# Binder design notes: the alanine-lined helical site of PxpA

The target is the 5-oxoprolinase subunit PxpA from an Acidobacteriota bacterium, part of the machinery that turns 5-oxoproline into glutamate. The chosen site poses a mixed problem. Its helices offer small, nonpolar alanines and a few larger greasy side chains, but acidic residues are scattered among them and two arginines sit nearby. A binder must cover the greasy parts without leaving charges badly matched. The starting design, a 76-residue minibinder, approached the site mainly with a β-sheet.

Every structure and every binding effect described here was computed from models, and none was measured.

Target sequence: MIDLSADLGEGAPDEPEIWPLITSANVACGGHYGDADSMTHAVDRANDLGVRIGAHPSYPDRANFGRKSMSMPPESLRATLIEQIAALFDIAGKLHHVKPHGALYNDAHKDRALADIVIDAIRAIDDTLPIVCSDRSQMAAAARDAGTPVIREAFADRRYNADGSLVARSEPNSLLGVDEAATQAAMLANEGAVIARDGSRISIPFDTICVHADMEHAVERLRAIRRVV

Starting design: RRRRRNKRIIVRRKKYDDDRVSVVAVEIDPDKWYVAVRIGDKVFFKEMSDEEFEELLEKGELEEYLEKMFKKLLKQ

Predicted structure:
């Protein structure tokens, strides 16, 4: 079975319907959203359903939901990431992986120094914990250099550019409709590839397929994806 | 020491006024503890030697130390 993942514990109204459709959860752990109560609820749901639990740490900016880049001293960023991951670890007893959220994910994709901070924070908790990131990212490079396992992430519900990057969320048609997302998921599952915005076929190596729970029609999209992967 | 020794992690959560406060102490390297305190969006941290940390823990003073840090960080 292909691993299907979603960012959860984020207060989205559709989350109760998302939980039974996925195999891995990236659980908000107090940076951009969440607290001990929300994390406990998420851990209980995951354990009941056999869903893998990973930490979803962020820049510590609730007001912007972790989606605004922050210029932080490296030691401060390291400290908040350790605190967030540890908070969920304490509740769960065990974590399967770590996936950064929002602006941190995107910034560390391109910036090796930030990627190193993320990997260092993970390793401070447990050096066997994998990072979830794009195969093409600086996080994957930093993880491989440090000996941290990598879980490669692809997206069923986002449009790709020919260079393997995602079309920006602000652009029209950046989010795939229900049928198109299912087609992309099937192509990922069967061929490890997608059709980019310019019509070219590009290779996207992956270990997990992410579907965004907080987007319009998320449940319908995820159900359609489940039928074909 | 590869994968043979679990790191110790201590987490305390308290509510001061309307702010949620978390304190995390994580054992790093053989000689050090990383103590991080988060209040809302702000995080403060302190490295402590193993000797200093264990002394507080052995004397039962760890909670009092962390509480003083919380109060200091919460007040203007």
């Amino acid at each position: 079975m292909i691993d299907l993942s979603a960012d959860l514990g984020e207060g989205a109204p559709d989350e109760p319907e998302i939980w039974p459709l996925i195999t891995s959860a990236n659980v908000a752990c107090g940076g951009h959203y969440g607290d001990a109560d929300s994390m406990t609820h998420a851990v209980d749901r995951a354990n009941d359903l056999g869903v893998r639990i990973g930490a979803h740490p962020s820049y510590p900016d609730r007001a912007n939901f972790g989606r605004k880049s922050m210029s932080m001293p490296p030691e401060s960023l390291r400290a908040t990431l350790i605190e967030q991951i540890a908070a969920l670890f304490d509740i769960a007893g065990k974590l399967h992986h770590v996936k950064p959220h929002g602006a941190l994910y995107n910034d560390a994709h391109k910036d090796r120094a930030l990627a190193d901070i993320v990997i260092d924070a993970i390793r401070a908790i447990d050096d066997t914990l994998p990072i979830v990131c794009s195969d093409r990212s600086q996080m994957a490079a930093a993880a491989r250099d440090a000996g941290t396992p990598v879980i490669r992430e692809a997206f069923a519900d986002r449009r790709y550019n020919a260079d393997g990057s995602l079309v920006a969320r602000s652009e029209p048609n950046s989010l795939l409709g229900v049928d198109e997302a299912a087609t992309q998921a099937a192509m990922l599952a069967n061929e490890g590839a997608v059709i980019a915005r310019d019509g070219s076929r590009i290779s996207i190596p992956f270990d997990t397929i992410c579907v965004h729970a907080d987007m319009e029609h998320a449940v319908e999209r995820l159900r359609a994806i489940r039928r074909v992967v | 020491r590869r994968r043979r020794r679990n790191k110790r992690i201590i987490v305390r959560r308290k509510k001061y006024d309307d702010d949620r406060v978390s304190v995390v102490a994580v054992e790093i390297d053989p000689d050090k503890w990383y103590v991080a305190v988060r209040i809302g969006d702000k995080v403060f941290f302190k490295e402590m030697s193993d000797e200093e940390f264990e002394e507080l823990l052995e004397k039962g003073e760890l909670e009092e130390y962390l509480e003083k840090m919380f109060k200091k960080l919460l007040k203007q």

## Methionine for Arg13, asparagine for Ser22, leucine for Val43, lysine for Phe45

All four positions lay on the binder's strands. Arg13 packed on the target's Ala36 and Ile91, hydrogen-bonded to the backbone of Ala87 and formed a salt bridge with Asp90. Ser22 hydrogen-bonded to Glu83, Val43 packed on Ala79 and Thr80, and Phe45 packed on Glu75 and Ala79.

Predicted affinity decreased sharply, and the starting design remained the running best. The model gave no reliable placement, so no new contacts can be read, and the four substitutions cannot be separated.

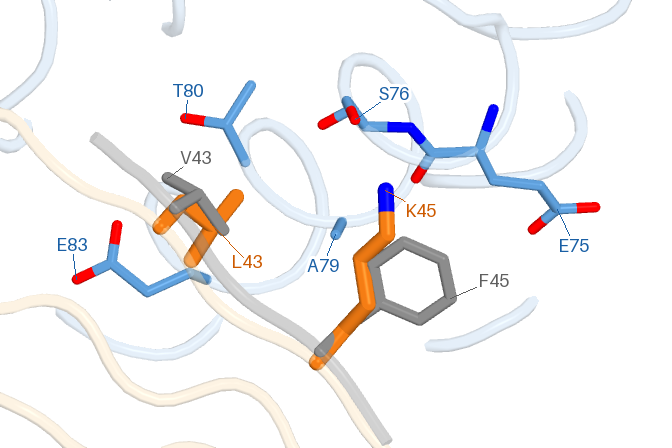
Leucine in place of Val43 and lysine in place of Phe45, with old side chains gray, new ones orange and target residues Glu75, Ser76, Ala79, Thr80 and Glu83 blue; the variant is laid onto the earlier pose. Here and below, any dashes link polar atoms that lie close in one sampled model; a bond that most other predictions lack is treated as absent in the text.

## Proline in place of Lys7

Lys7, in a loop before the first strand, hydrogen-bonded to the backbone of the target's Arg123 and Ala124 and packed on Ala124.

The design underperformed in silico, and the starting design was kept. Pro7 made only slight contact with Phe89 and Ile125, while Arg20 lost its packing on Asp35 and Val24 its packing on Ala86. Proline's rigidity may have suited this loop poorly, though the contacts do not prove it.

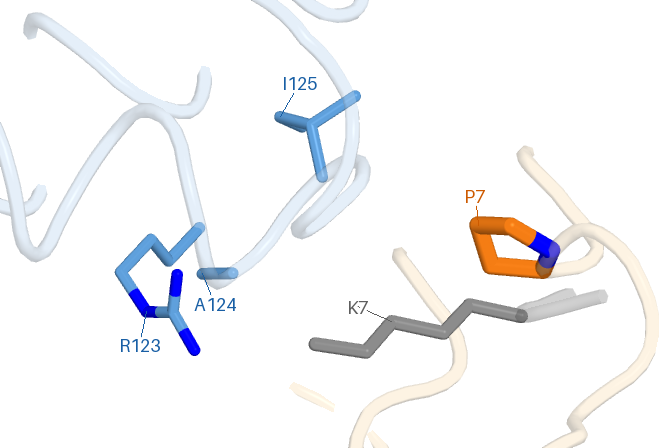
Proline in place of Lys7, near the target's Arg123, Ala124 and Ile125.

## Histidine in place of Arg20

Arg20, on the second strand, packed on the target's Asp35 and formed a salt bridge with it.

Computed binding was essentially unchanged, so the starting design stayed in place. His20 held no lasting contact with the target, and Arg38 lost its hydrogen bond to the backbone of Gly30. The salt bridge to Asp35 apparently contributed little to the prediction.

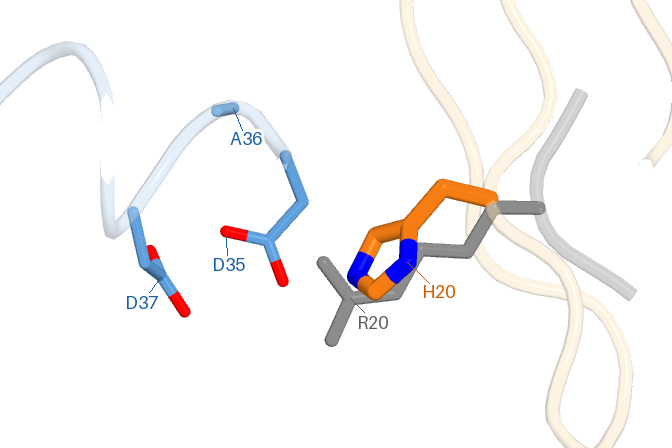
Histidine in place of Arg20, near the target's Asp35, Ala36 and Asp37.

## Glutamate in place of Lys7

This substitution reversed the charge at the loop position that had reached the backbone of Arg123 and Ala124.

Predicted affinity held level, and the starting design was retained. Glu7 settled on no target residue, and Arg38 again lost its hydrogen bond to Gly30. Lysine's contacts therefore seem dispensable, and their loss alone would not explain the poorer prediction for proline.

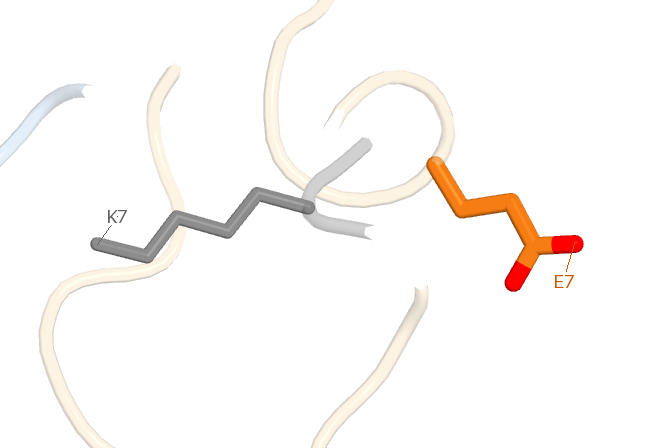
Glutamate in place of Lys7, with the old binder laid onto the new pose; no target residue is close enough to be drawn.

## Glutamine in place of Arg3

Arg3, near the start of the chain, made only marginal contact with the target's Asp127 and Thr128.

The change was computed to be neutral, leaving the starting design as the running best. Gln3 had no stable partner, and Arg20 lost its packing on Asp35. With so little contact to begin with, a small effect is unsurprising.

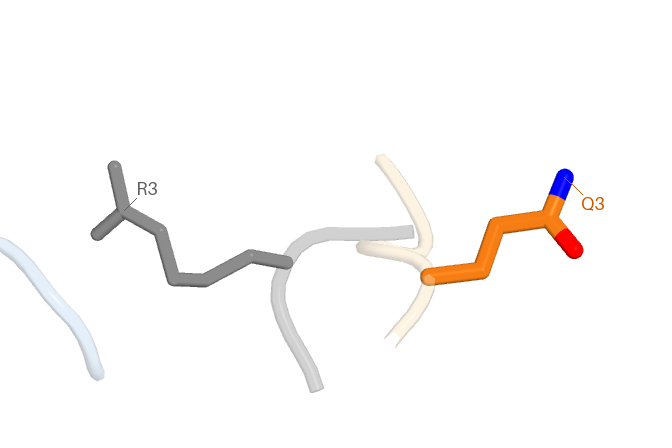
Glutamine in place of Arg3, with the old binder laid onto the new pose; no target residue is close enough to be drawn.

## Isoleucine in place of Phe45

Phe45, on the fourth strand, packed on the target's Glu75 and Ala79. Isoleucine kept the position nonpolar but removed the aromatic ring.

Computed binding went down by a large margin, and the starting design was kept. No trustworthy pose emerged to show new contacts. The likely inference is that greasiness alone was not enough here and that the broad ring mattered.

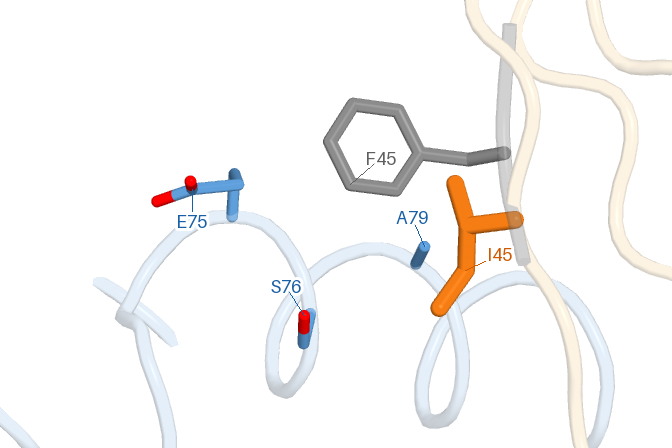
Isoleucine in place of Phe45, near the target's Glu75, Ser76 and Ala79.

## Lysine in place of Arg13

Arg13 combined packing on Ala36 and Ile91 with a hydrogen bond to the backbone of Ala87 and a salt bridge to Asp90. Lysine preserved the positive charge.

The substitution was computed to be unfavorable, and the starting design stood. Lys13 packed only on Ala87. Positive charge by itself probably could not replace arginine's wider set of contacts.

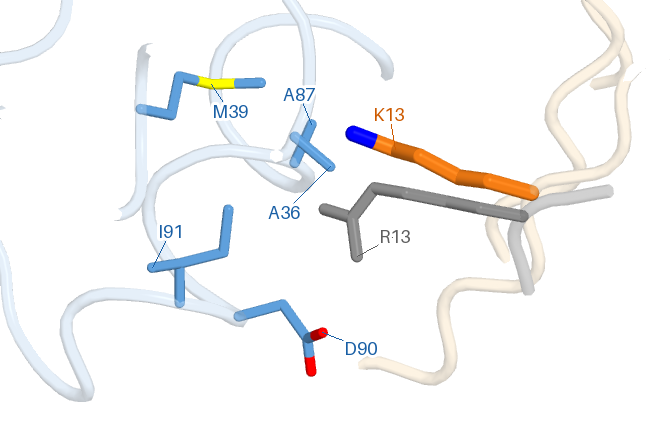
Lysine in place of Arg13, near the target's Ala36, Met39, Ala87, Asp90 and Ile91.

## Glycine for Asn6, glutamate for Lys7, histidine for Arg20, valine for Tyr34

Asn6 had no steady contact. Lys7 and Arg20 had the roles described above, while Tyr34, on the third strand, hydrogen-bonded to the backbone of Glu75 and packed on Ala79 and Ile82.

Predicted affinity barely moved, and the starting design was not replaced. The binder shifted on the site: Glu7 formed a salt bridge with Arg78, His20 lightly touched Ala36, and Val34 packed on Glu75. Ile9 exchanged Phe89 and Ile125 for Ile82. Gains may have offset losses, but the combination hides each substitution's share.

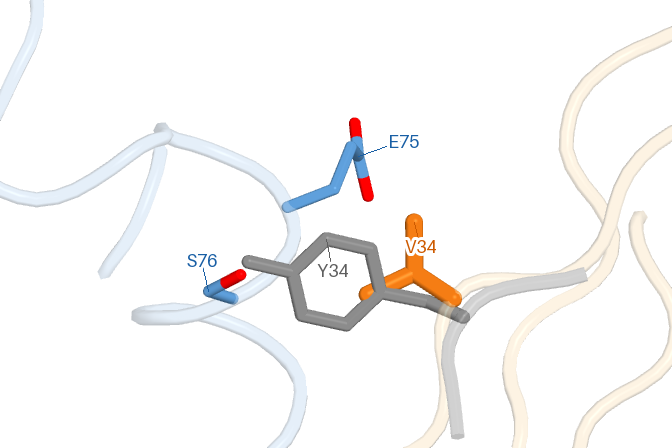
Valine in place of Tyr34, near the target's Glu75 and Ser76, with the old binder laid onto the new pose.

## Phenylalanine in place of Arg13

Here an uncharged aromatic ring replaced the arginine, giving up its salt bridge to Asp90 and its hydrogen bond to Ala87.

The design matched the running best in silico without displacing it. Phe13 packed on Ala36, Met39, Ala87 and Ile91. Broader nonpolar contact plausibly made up for the lost polar links.

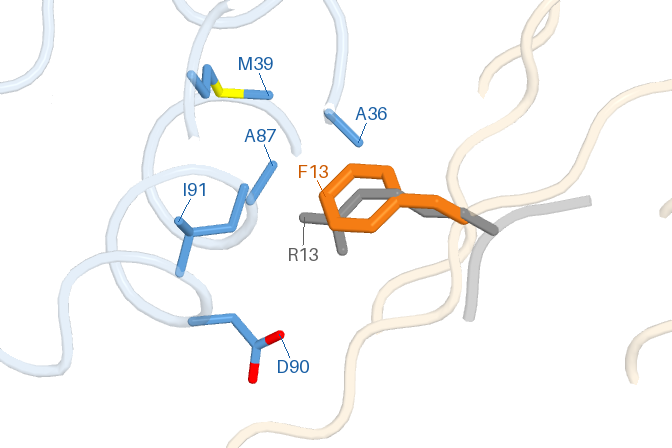
Phenylalanine in place of Arg13, near the target's Ala36, Met39, Ala87, Asp90 and Ile91.

## Histidine for Arg3, leucine for Lys7, lysine for Arg20, leucine for Val24

Arg3 sat at the margin, Lys7 held the backbone near Ala124, and Arg20 paired with Asp35. Val24, on the second strand, packed on Glu83 and Ala86.

Computed binding went down, and the starting design was retained. Leu7 gained packing on Phe89 and Ile125, and Leu24 packed on Ala86 and Ala87, but His3 and Lys20 found no stable partners. Arg13 also lost its packing on Ile91 and its hydrogen bond to Ala87, a possible cause that the combination leaves unproven.

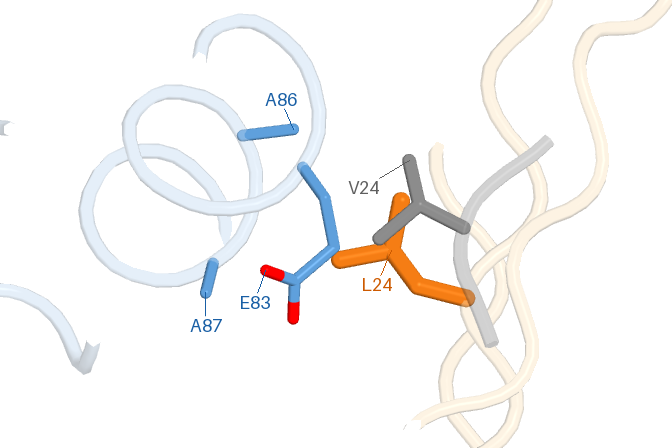
Leucine in place of Val24, near the target's Glu83, Ala86 and Ala87.

## Asparagine for Arg4, phenylalanine for Arg13, glycine for Asp18, histidine for Arg20

Arg4 and Asp18, both in loops, had no steady target contact. Arg13 and Arg20 carried the salt bridges to Asp90 and Asp35.

This design outperformed the starting design in silico and became the running best, with all four substitutions carried forward. Phe13 packed on Ala36, Met39, Ala87 and Ile91, His20 packed on Asp35, and Val43 gained Ser76. Phe13 and His20 had each been neutral alone, so the contacts do not reveal whether the gain came from the loop changes or from the combination.

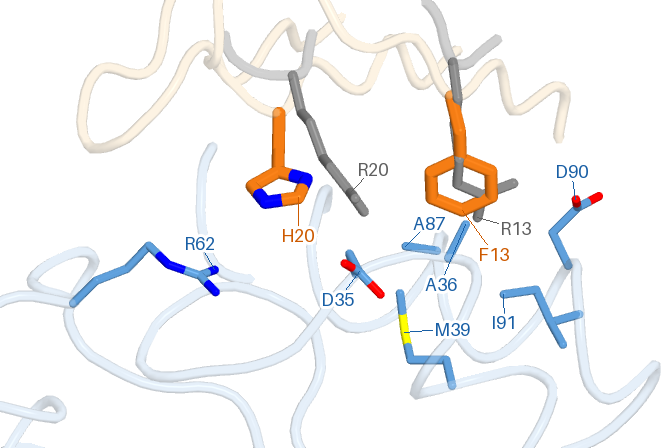
Phenylalanine in place of Arg13 and histidine in place of Arg20, near the target's Asp35, Ala36, Met39, Arg62, Ala87, Asp90 and Ile91.

## Aspartate for Arg1, isoleucine for Arg3, leucine for Val11, proline for Glu27

In the new running best, Arg1 and Arg3 had no steady contact. Val11 packed on Ala87 and Asp90, and Glu27, on the second strand, lightly touched Ala124.

Predicted affinity decreased greatly, and the running best was unchanged. No dependable pose was found. Proline is often disruptive within a strand and is one suspect, but the design does not isolate it.

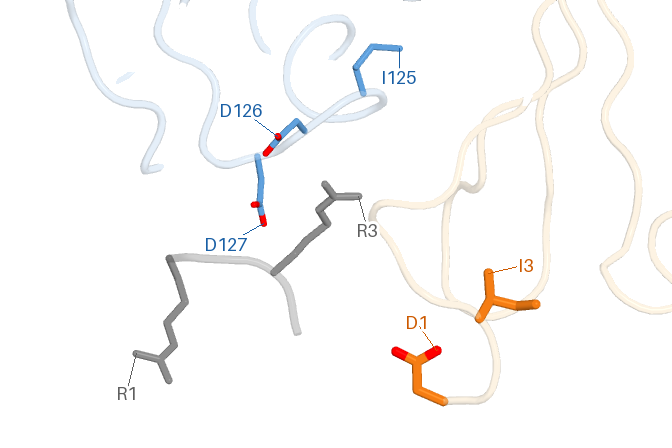
Aspartate in place of Arg1 and isoleucine in place of Arg3, near the target's Ile125, Asp126 and Asp127, with the variant laid onto the earlier pose.

## Leucine in place of Tyr34

Tyr34 now packed on Ala79 and Ile82, without its earlier hydrogen bond to Glu75.

The substitution was computed to be favorable, and Leu34 entered the running best. It packed on the same two residues. Elsewhere, Asp41 gained Asp61, Phe45 gained Ser76, and Glu47 formed a salt bridge with Arg78. A fully nonpolar side chain probably suited this alanine and isoleucine surface.

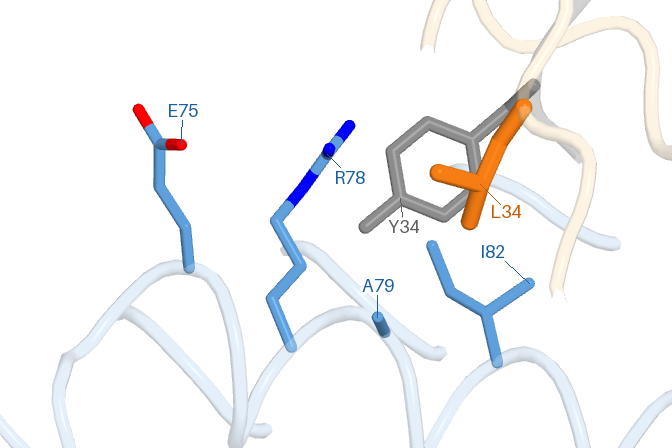
Leucine in place of Tyr34, near the target's Glu75, Arg78, Ala79 and Ile82.

## Asparagine in place of Leu34

Asparagine put a polar side chain where leucine had packed on Ala79 and Ile82.

The design underperformed by a wide margin in silico, so Leu34 was kept. The model did not settle on a credible pose. The loss is consistent with a polar group being a poor match for this greasy patch.

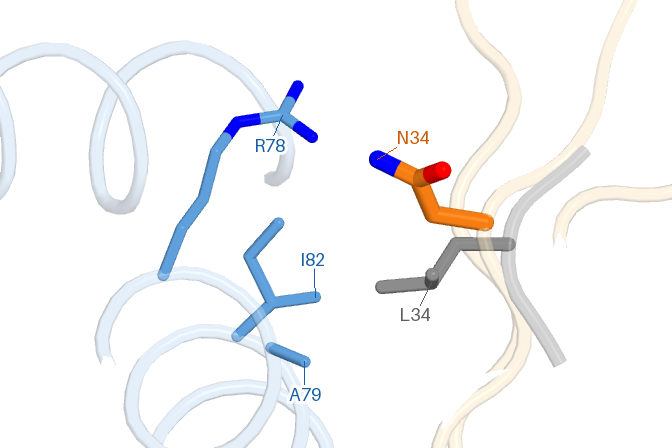
Asparagine in place of Leu34, near the target's Arg78, Ala79 and Ile82, with the variant laid onto the earlier pose.

## Methionine in place of Arg38

Arg38, on the third strand, formed a salt bridge with Glu83, hydrogen-bonded to the backbone of Gly30 and packed on both, despite the nearby like charge of Arg62.

Computed binding fell steeply, and Arg38 stayed in the running best. No reliable new contacts could be read. Methionine is uncharged and cannot replace the salt bridge, which probably accounts for at least part of the loss.

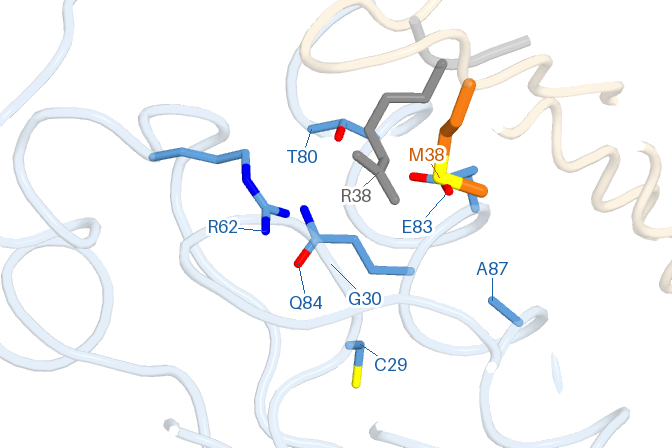
Methionine in place of Arg38, near the target's Cys29, Gly30, Arg62, Thr80, Glu83, Gln84 and Ala87, with the variant laid onto the earlier pose.

## Alanine in place of Lys75

Lys75, near the end of the second helix, had no steady contact with the target.

Predicted affinity was about the same, and the running best retained lysine. Ala75 also touched nothing consistently. Val11 lost Ala86 and Asp41 lost Pro60, yet neither change registered in the prediction. A position away from the interface would be expected to matter little.

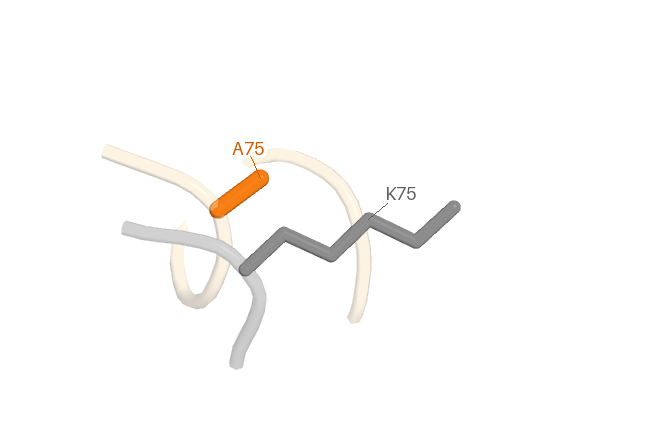
Alanine in place of Lys75, with the old binder laid onto the new pose; no target residue is close enough to be drawn.

## Leucine in place of Val43

Val43, on the fourth strand, packed on Ala79 and Thr80. Leucine was now tested there alone, in the running best with Phe13 and Leu34.

Predicted affinity increased, and Leu43 was carried forward. It kept both contacts and added Glu83, while His20 gained a hydrogen bond to Asp37. Val11 lost Ala87 and Val26 lost Ile125. The larger nonpolar side chain probably covered the site better.

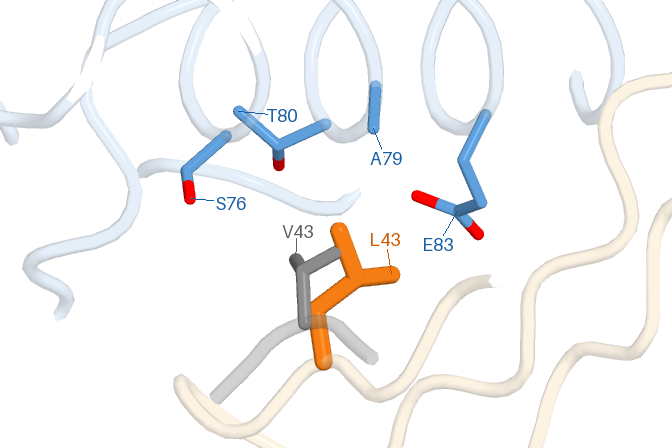
Leucine in place of Val43, near the target's Ser76, Ala79, Thr80 and Glu83.

## The best design overall

The last running best was the best overall, and its predicted affinity was far above that of the starting design. It carried Asn4, Phe13, Gly18, His20, Leu34 and Leu43.

Final design: RRRNRNKRIIVRFKKYDGDHVSVVAVEIDPDKWLVAVRIGDKLFFKEMSDEEFEELLEKGELEEYLEKMFKKLLKQ

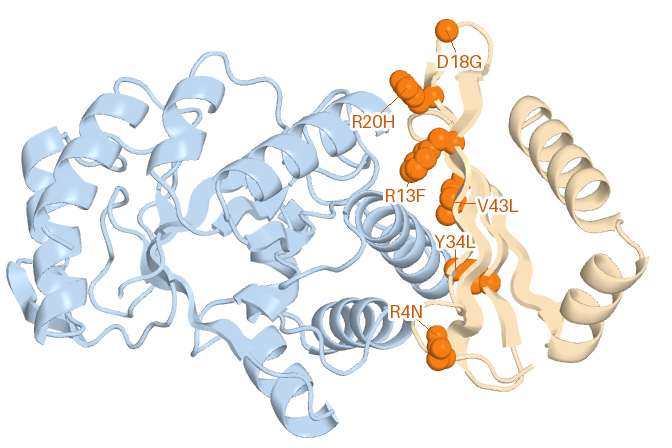
The whole final complex, with the target pale blue, the binder pale orange and the side chains that differ from the start shown as orange spheres.

## What this target wants from a binder

The predictions favor a nonpolar sheet face with a few well-placed polar contacts. At binder position 34, leucine on Ala79 and Ile82 was favored over tyrosine, while asparagine was strongly disfavored. At position 43, leucine was favored over valine once tested alone; its presence in the failed first combination does not count clearly against it. Position 45 favors phenylalanine against Glu75, Ser76 and Ala79, since isoleucine alone was predicted to be much worse.

Position 13 accepts either arginine, with its several polar and packing contacts, or phenylalanine, with broad nonpolar contact. Lysine was weaker. Phenylalanine's benefit appeared only in combination, so it remains uncertain.

Charge matters most clearly at position 38, where the predictions favor keeping arginine opposite Glu83 and Gly30. Position 20 is more tolerant: histidine was neutral alone and later reached Asp37.

At position 7, glutamate was tolerated but proline was not favored. The edges offer less leverage, as glutamine at position 3 and alanine at position 75 changed little. The main things to avoid are polar side chains at position 34, loss of the ring at position 45 and loss of the charge at position 38.